# Side-chain requirements for a minibinder against a Chloroflexota ANTAR domain

A largely helical protein surface poses a problem of mixed chemistry. Where leucine and methionine lie beside glutamate and glutamine, a binder must cover the nonpolar side chains without depriving their polar neighbours of water or a partner. The target here, an ANTAR domain-containing protein from Chloroflexota, presented such a surface to a 90-residue minibinder of three helices. Nothing was tested at the bench: all structures and all changes in binding were computed.

Target sequence, possibly one domain of the protein: MPRTLTLDEIATAVGTVTSASDARAVVHRALQVAGVPSHRALEVSELLLVCQALAAEGGPVQQIAELIAMRALER

Starting binder: MSEEEKEKIEELRKKLLEAIRKFFKAREEFIKKHLKKNPKKFKRKRKKLGKSIARKVKKLKGIEDEEEKLDIIIEILEDLVEEVEAMLKE

In the starting model, binder helix 1 ran from target E74 past M70 and E66 to L48 and Q52. Helix 2 lay against target Q32 to G35 and S45 to L49, while helix 3 met the target's C-terminus. Each mutant was made from, and compared with, the best design so far, called the current lead.

## Helix 2 and the middle of helix 1

My guess from the model is that I53L left binding unchanged. In helix 2, leucine rested on target S45, L48 and L49, just as its isomer had. Binder V57 gained contact with target V44, while helix 3 lost some packing at target L73 and E74. The site apparently accepted either branching pattern, and the starting design remained the current lead.

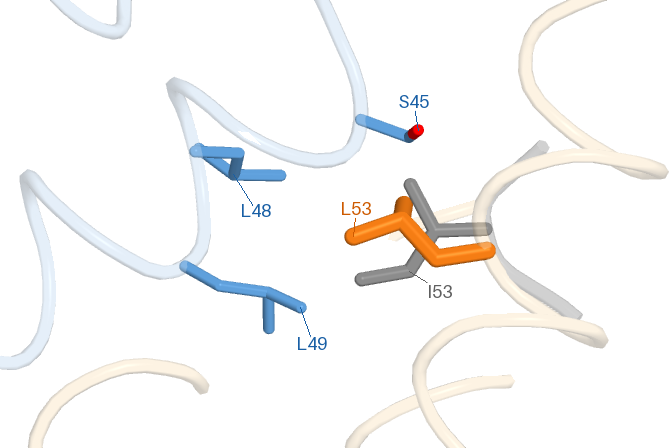
Binder mutation I53L beside target S45, L48 and L49, with the old side chain gray, the new one orange and target residues blue. Dashes in these pictures mark polar contacts in a single prediction; a bond that most other predictions lack is treated as absent in the text.

F23M left the design a far weaker predicted binder. The phenylalanine in helix 1 had lain on target L48, whereas methionine met the polar Q52, and neighbouring binder F24 also lost L48. A flexible chain was probably a poor substitute for a rigid ring against this nonpolar surface.

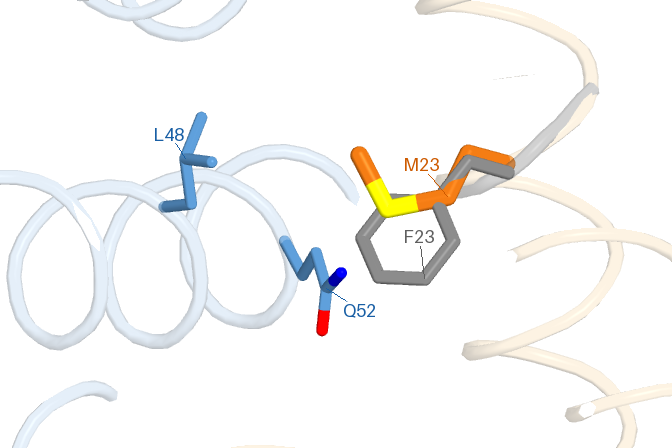
Binder mutation F23M with target L48 and Q52.

Modelled engagement of the target by the L17E mutant waned sharply. This helix 1 leucine had spanned target E66 and M70, but glutamate kept only M70, and binder F23 and F24 both lost target L48. A carboxylate beside E66 would be repelled, which plausibly disturbed the seating of the helix.

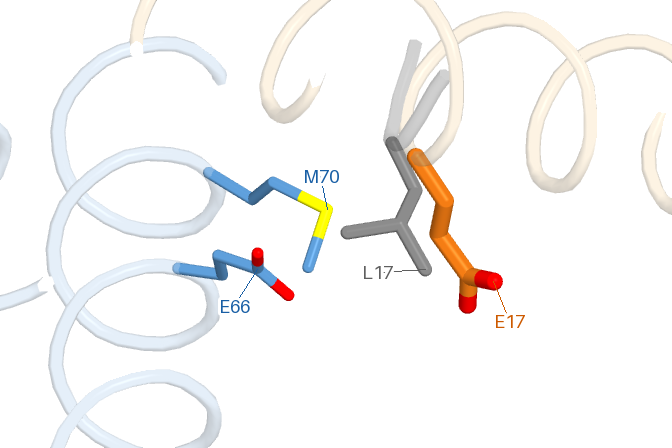
Binder mutation L17E with target E66 and M70.

## The site around binder position 24

Computationally, the binder carrying R13K, F23M and F24Y bound very unfavorably compared with the current lead. In helix 1, R13 had formed a salt bridge with target E74, F23 had covered L48, and F24 had nestled among L48, C51, Q52, A55 and E66. No reliable complex emerged. Since F23M was damaging alone, the effects of the lysine and tyrosine could not be judged.

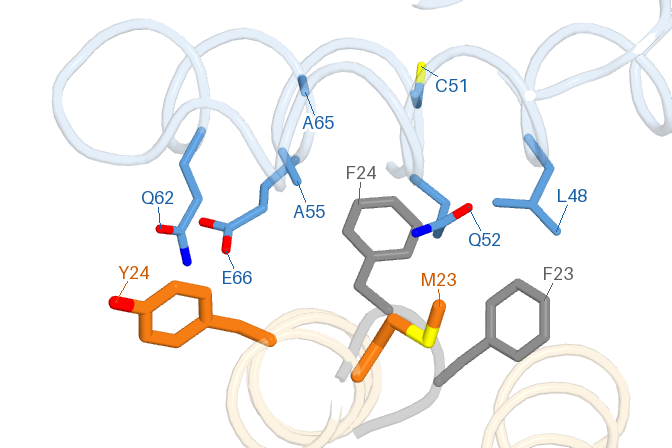
Binder mutations F24Y and F23M, laid onto the earlier design's pose, near target L48, C51, Q52, A55 and E66.

Predicted binding strength for the F24H mutant seemed far lower than for the current lead, and its placement on the target was uncertain. Histidine retained a flat ring, but a smaller and more polar one, presumably ill suited to target L48, C51 and A55.

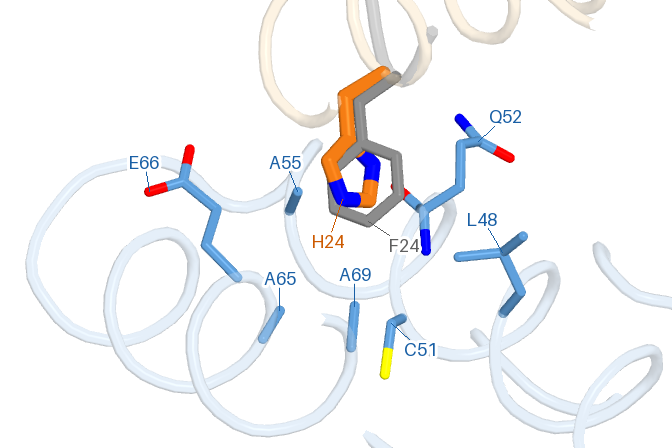
Binder mutation F24H, laid onto the earlier design's pose, among target L48, C51, Q52 and A55.

My reading of the prediction is that F24N greatly weakened binding. Again the model settled on no dependable arrangement. A short amide would leave much of the phenylalanine's space empty and would be costly to remove from water.

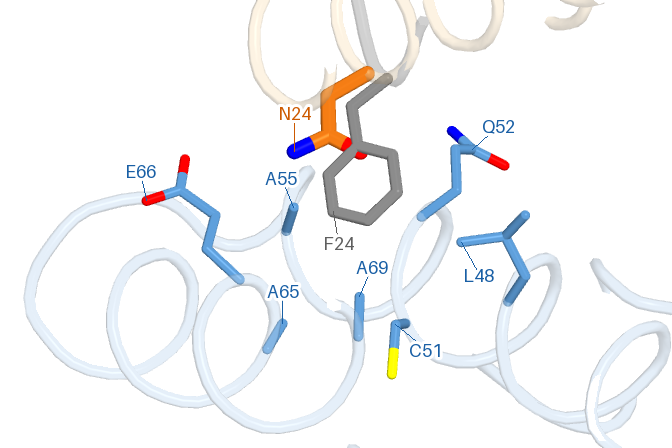
Binder mutation F24N, laid onto the earlier design's pose, among target L48, C51, Q52 and A55.

F24M made the design a much weaker binder in the model, also without a trustworthy pose. Methionine is nonpolar, so hydrophobicity alone did not appear to suffice. Together, the single mutants suggested that this site favored both the bulk and the nonpolar face of a phenyl ring.

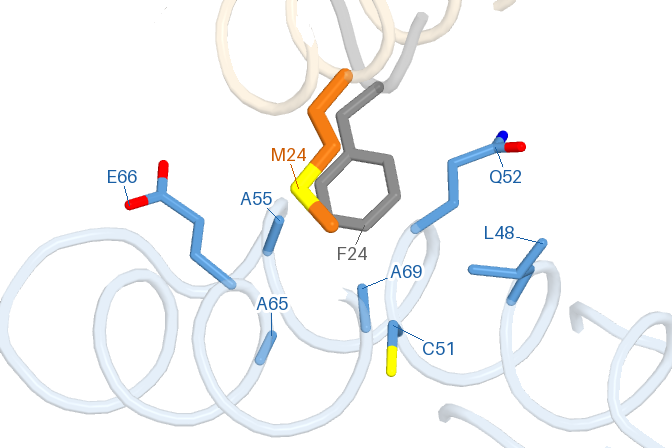
Binder mutation F24M with target L48, C51, Q52, A55 and E66.

## Positions across the three helices

Predicted engagement by the mutant combining L16Y, F23P and I73T fell steeply, and no credible docking was found. Binder L16 had contacted target M70 and E74, F23 had met L48, and I73 in helix 3 had touched L73 and E74. Proline could distort helix 1 and the other mutations added hydroxyls at nonpolar contacts, but their effects were inseparable.

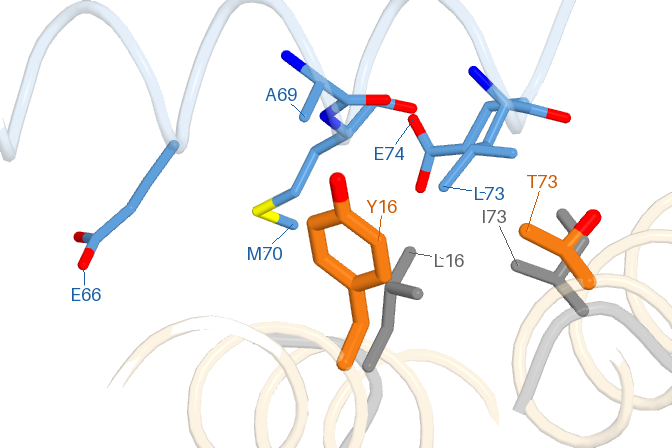
Binder mutations L16Y and I73T, laid onto the earlier design's pose, near target M70, L73 and E74.

In the computation, the binder with F24M, F42Y and L77V compared very poorly with the current lead and lacked a well-defined binding mode. F42 in helix 2 had only grazed target V33, and L77 in helix 3 had rested on target L73. F24M alone had caused a similar loss, so little was learned about its companions.

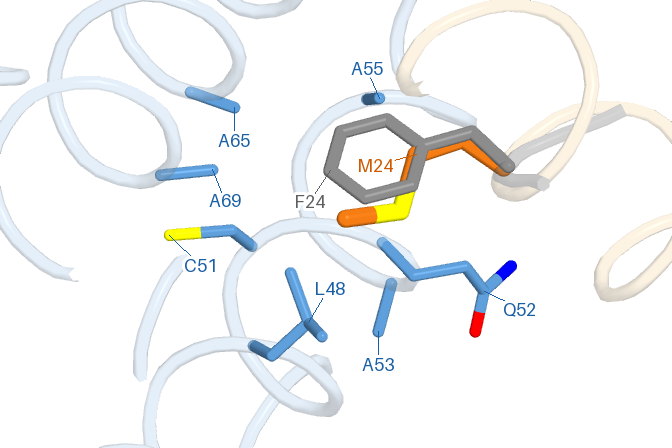
Binder mutation F24M, laid onto the earlier design's pose, near target L48, C51, Q52 and A55.

With L17I, F23R and L70M, computed binding strength appeared far below that of the current lead. Isoleucine preserved the contacts with target E66 and M70, but arginine abandoned L48, and the new methionine in helix 3 lost the leucine's contact with E74. The binder shifted, and its R46 lost a hydrogen bond to the backbone of target V33. Placing a charge at position 23 was a plausible cause, though it was not isolated.

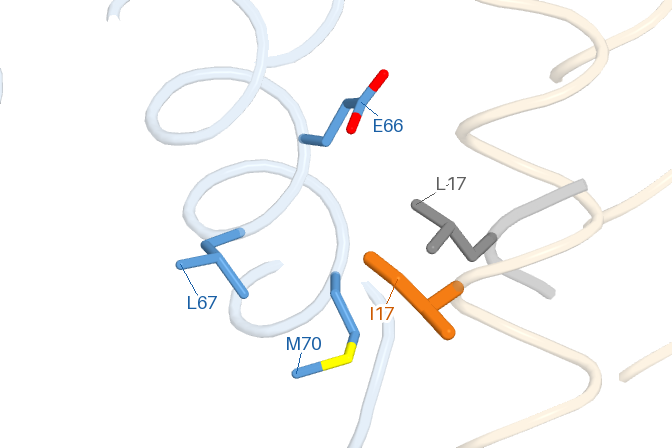
Binder mutation L17I with target E66, L67 and M70.

I expect from the model that F24H, E28R and K69F together weakened binding severely. Binder E28 had sat at the fringe of target Q52 and A56, while K69 in helix 3 had hydrogen-bonded to the backbone of E74 and R75, which a phenyl ring cannot do. The complex was not placed with confidence, a result that F24H alone could explain.

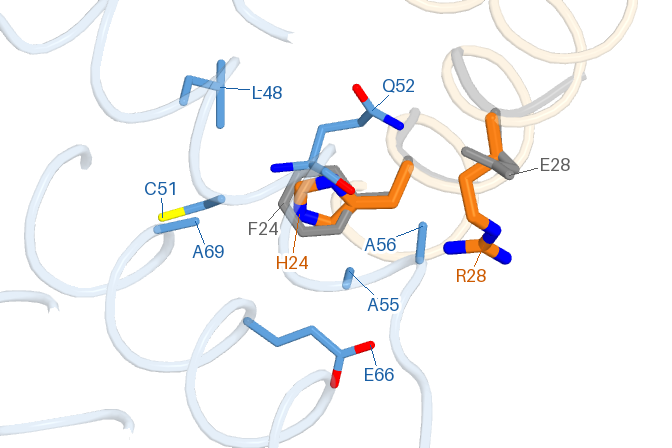
Binder mutations F24H and E28R, laid onto the earlier design's pose, near target L48, C51, Q52, A55 and A56.

R21Q, F23Y and E28D left a far poorer predicted binder, with no convincing orientation on the target. Glutamine removed the charge that had paired binder R21 with target E66, tyrosine added a hydroxyl to the ring facing L48, and aspartate shortened a peripheral side chain. Blame could not be apportioned, and the starting design stayed the current lead.

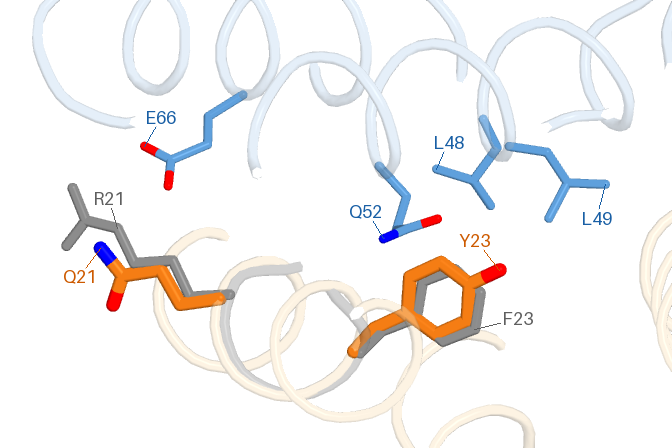
Binder mutations R21Q and F23Y, laid onto the earlier design's pose, near target L48, L49, Q52 and E66.

## The surfaces at target M70 and L49

Modelled engagement by the L16M mutant intensified. In helix 1, methionine kept the leucine's contacts with target M70 and E74 and also reached L73. Its longer, unbranched chain probably followed this nonpolar surface more closely. The mutant became the current lead.

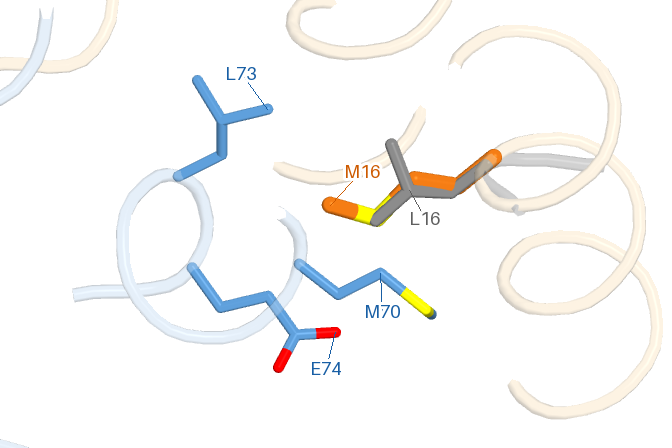
Binder mutation L16M with target M70, L73 and E74.

Computationally, the binder that added K22A, G50L and K61E bound favorably compared with the current lead. Neither position 22 in helix 1 nor position 61 in a loop held a lasting target contact, before or after. In helix 2, G50 had scarcely met target S45 and L49, whereas leucine lay against both and against E46. Binder F23 gained target L49, while binder L49 lost it and F24 lost E66.

Leucine could both fill a gap and stabilize the helix relative to glycine. The other mutations might also have contributed, through helix stability or net charge, so none could be credited alone. All three were carried forward with L16M.

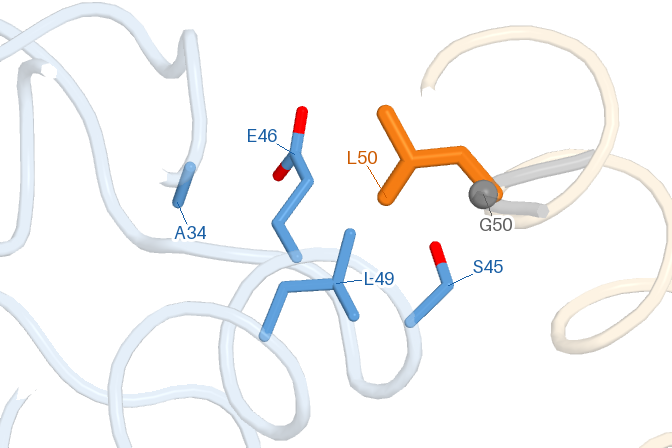
Binder mutation G50L with target A34, S45, E46 and L49.

## The surroundings of target Q52 and S45

On this background, predicted binding strength for F24M seemed lower than for the current lead. This time the complex held together: methionine touched target C51, Q52, A55 and E66, but not L48. Binder F23 lost target L49, and binder E28 lost a hydrogen bond it made to Q52 in the lead. The accumulated mutations may have cushioned the loss, but phenylalanine was still preferred.

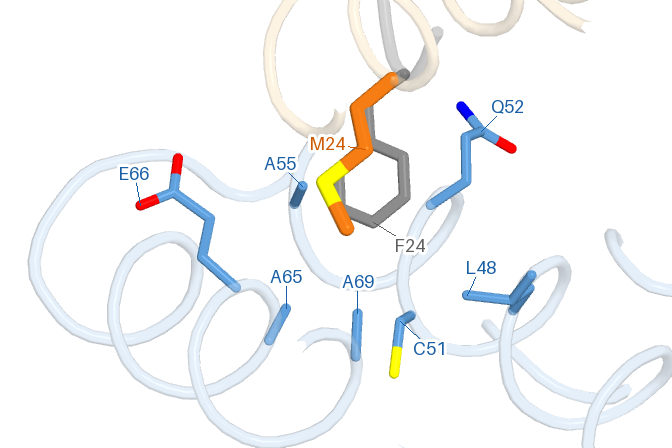
Binder mutation F24M with target L48, C51, Q52, A55 and E66.

My guess from the computed complex is that V57L left binding about where it was. The valine in helix 2 had merely brushed target V44 and L73, and leucine settled against V44. This added packing was apparently too peripheral to matter, and it was not retained.

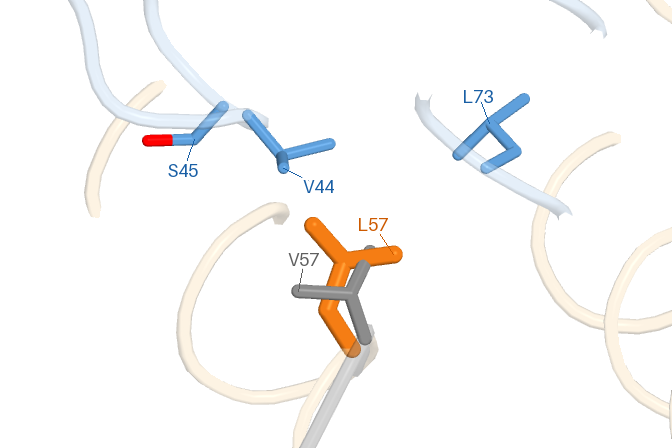
Binder mutation V57L with target V44, S45 and L73.

R27L left the design an equally good binder by prediction. In helix 1, leucine kept the arginine's contact with target Q52 and added L49, while binder R46 gained a hydrogen bond to the backbone of target A34. However, F23 lost target L49, F24 lost L48, and E28 lost its bond to Q52. Gains and losses may have cancelled, and arginine was kept.

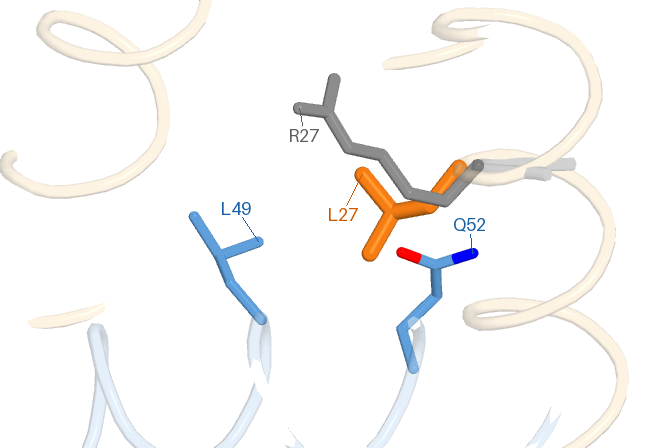
Binder mutation R27L with target L49 and Q52.

Predicted engagement by the A54E mutant persisted essentially unchanged. Where the helix 2 alanine had hardly reached target S45, glutamate lay against it and formed a hydrogen bond. Both binder F23 and F24 lost target L48, so that loss alone could not account for the earlier declines. The mutation was not adopted.

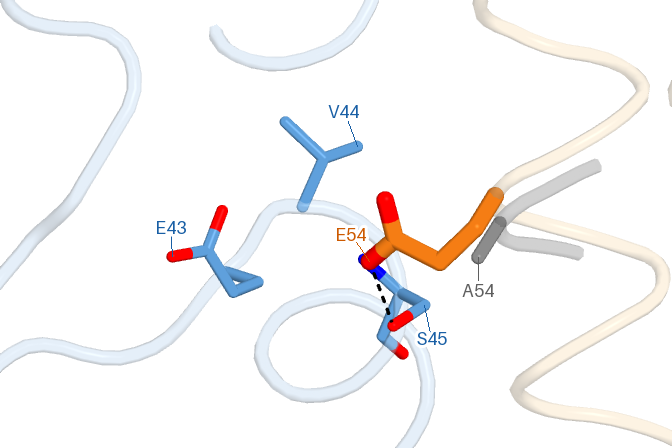
Binder mutation A54E with target E43, V44 and S45.

In the model, the binder carrying E28Q bound comparably to the current lead. Glutamine preserved the hydrogen bond from helix 1 to target Q52, suggesting that this bond needed no charge. Binder R46 lost its bond to the backbone of target Q32 without evident cost, and the lead was unchanged.

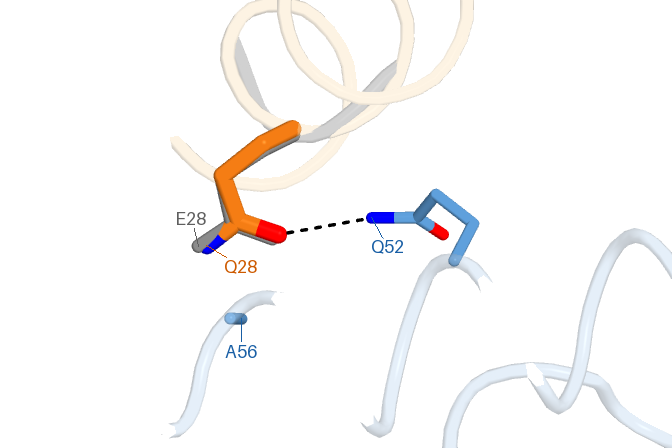
Binder mutation E28Q with target Q52 and A56.

## What the target asks of a binder

The best design overall carried L16M, K22A, G50L and K61E. It had a confidently modelled interface and was predicted to bind better than the starting design.

Final binder: MSEEEKEKIEELRKKMLEAIRAFFKAREEFIKKHLKKNPKKFKRKRKKLLKSIARKVKKLEGIEDEEEKLDIIIEILEDLVEEVEAMLKE

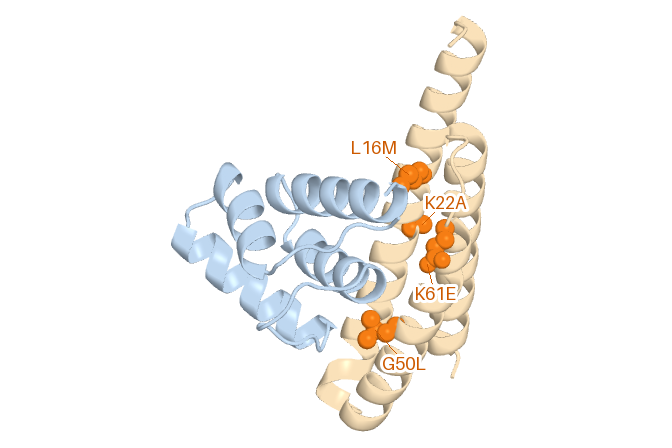
The final complex, with the target pale blue, the binder pale orange and side chains that differ from the start as orange spheres.

The predictions favored an interface carried by nonpolar side chains on binder helix 1: phenylalanine at 24 against target L48, C51, Q52 and A55, phenylalanine at 23 over L48 and L49, leucine at 17 beside E66 and M70, and methionine at 16 reaching L73. On helix 2, they accepted isoleucine or leucine at 53 and favored leucine at 50, although only as part of a triple mutant.

The final model also retained salt bridges from binder R13 to target E74 and from R21 to E66, hydrogen bonds from binder R46 and K69 to the target backbone, and nonpolar contacts from binder I20, I73 and L77. None of these residues was mutated alone. Binder positions 27, 28, 54 and 57 each tolerated the substitution tried there alone, but new contacts at these margins brought no predicted gain. The predictions argued most clearly against polar or flexible replacements for F24, methionine in place of F23, and an acidic side chain at position 17, next to target E66.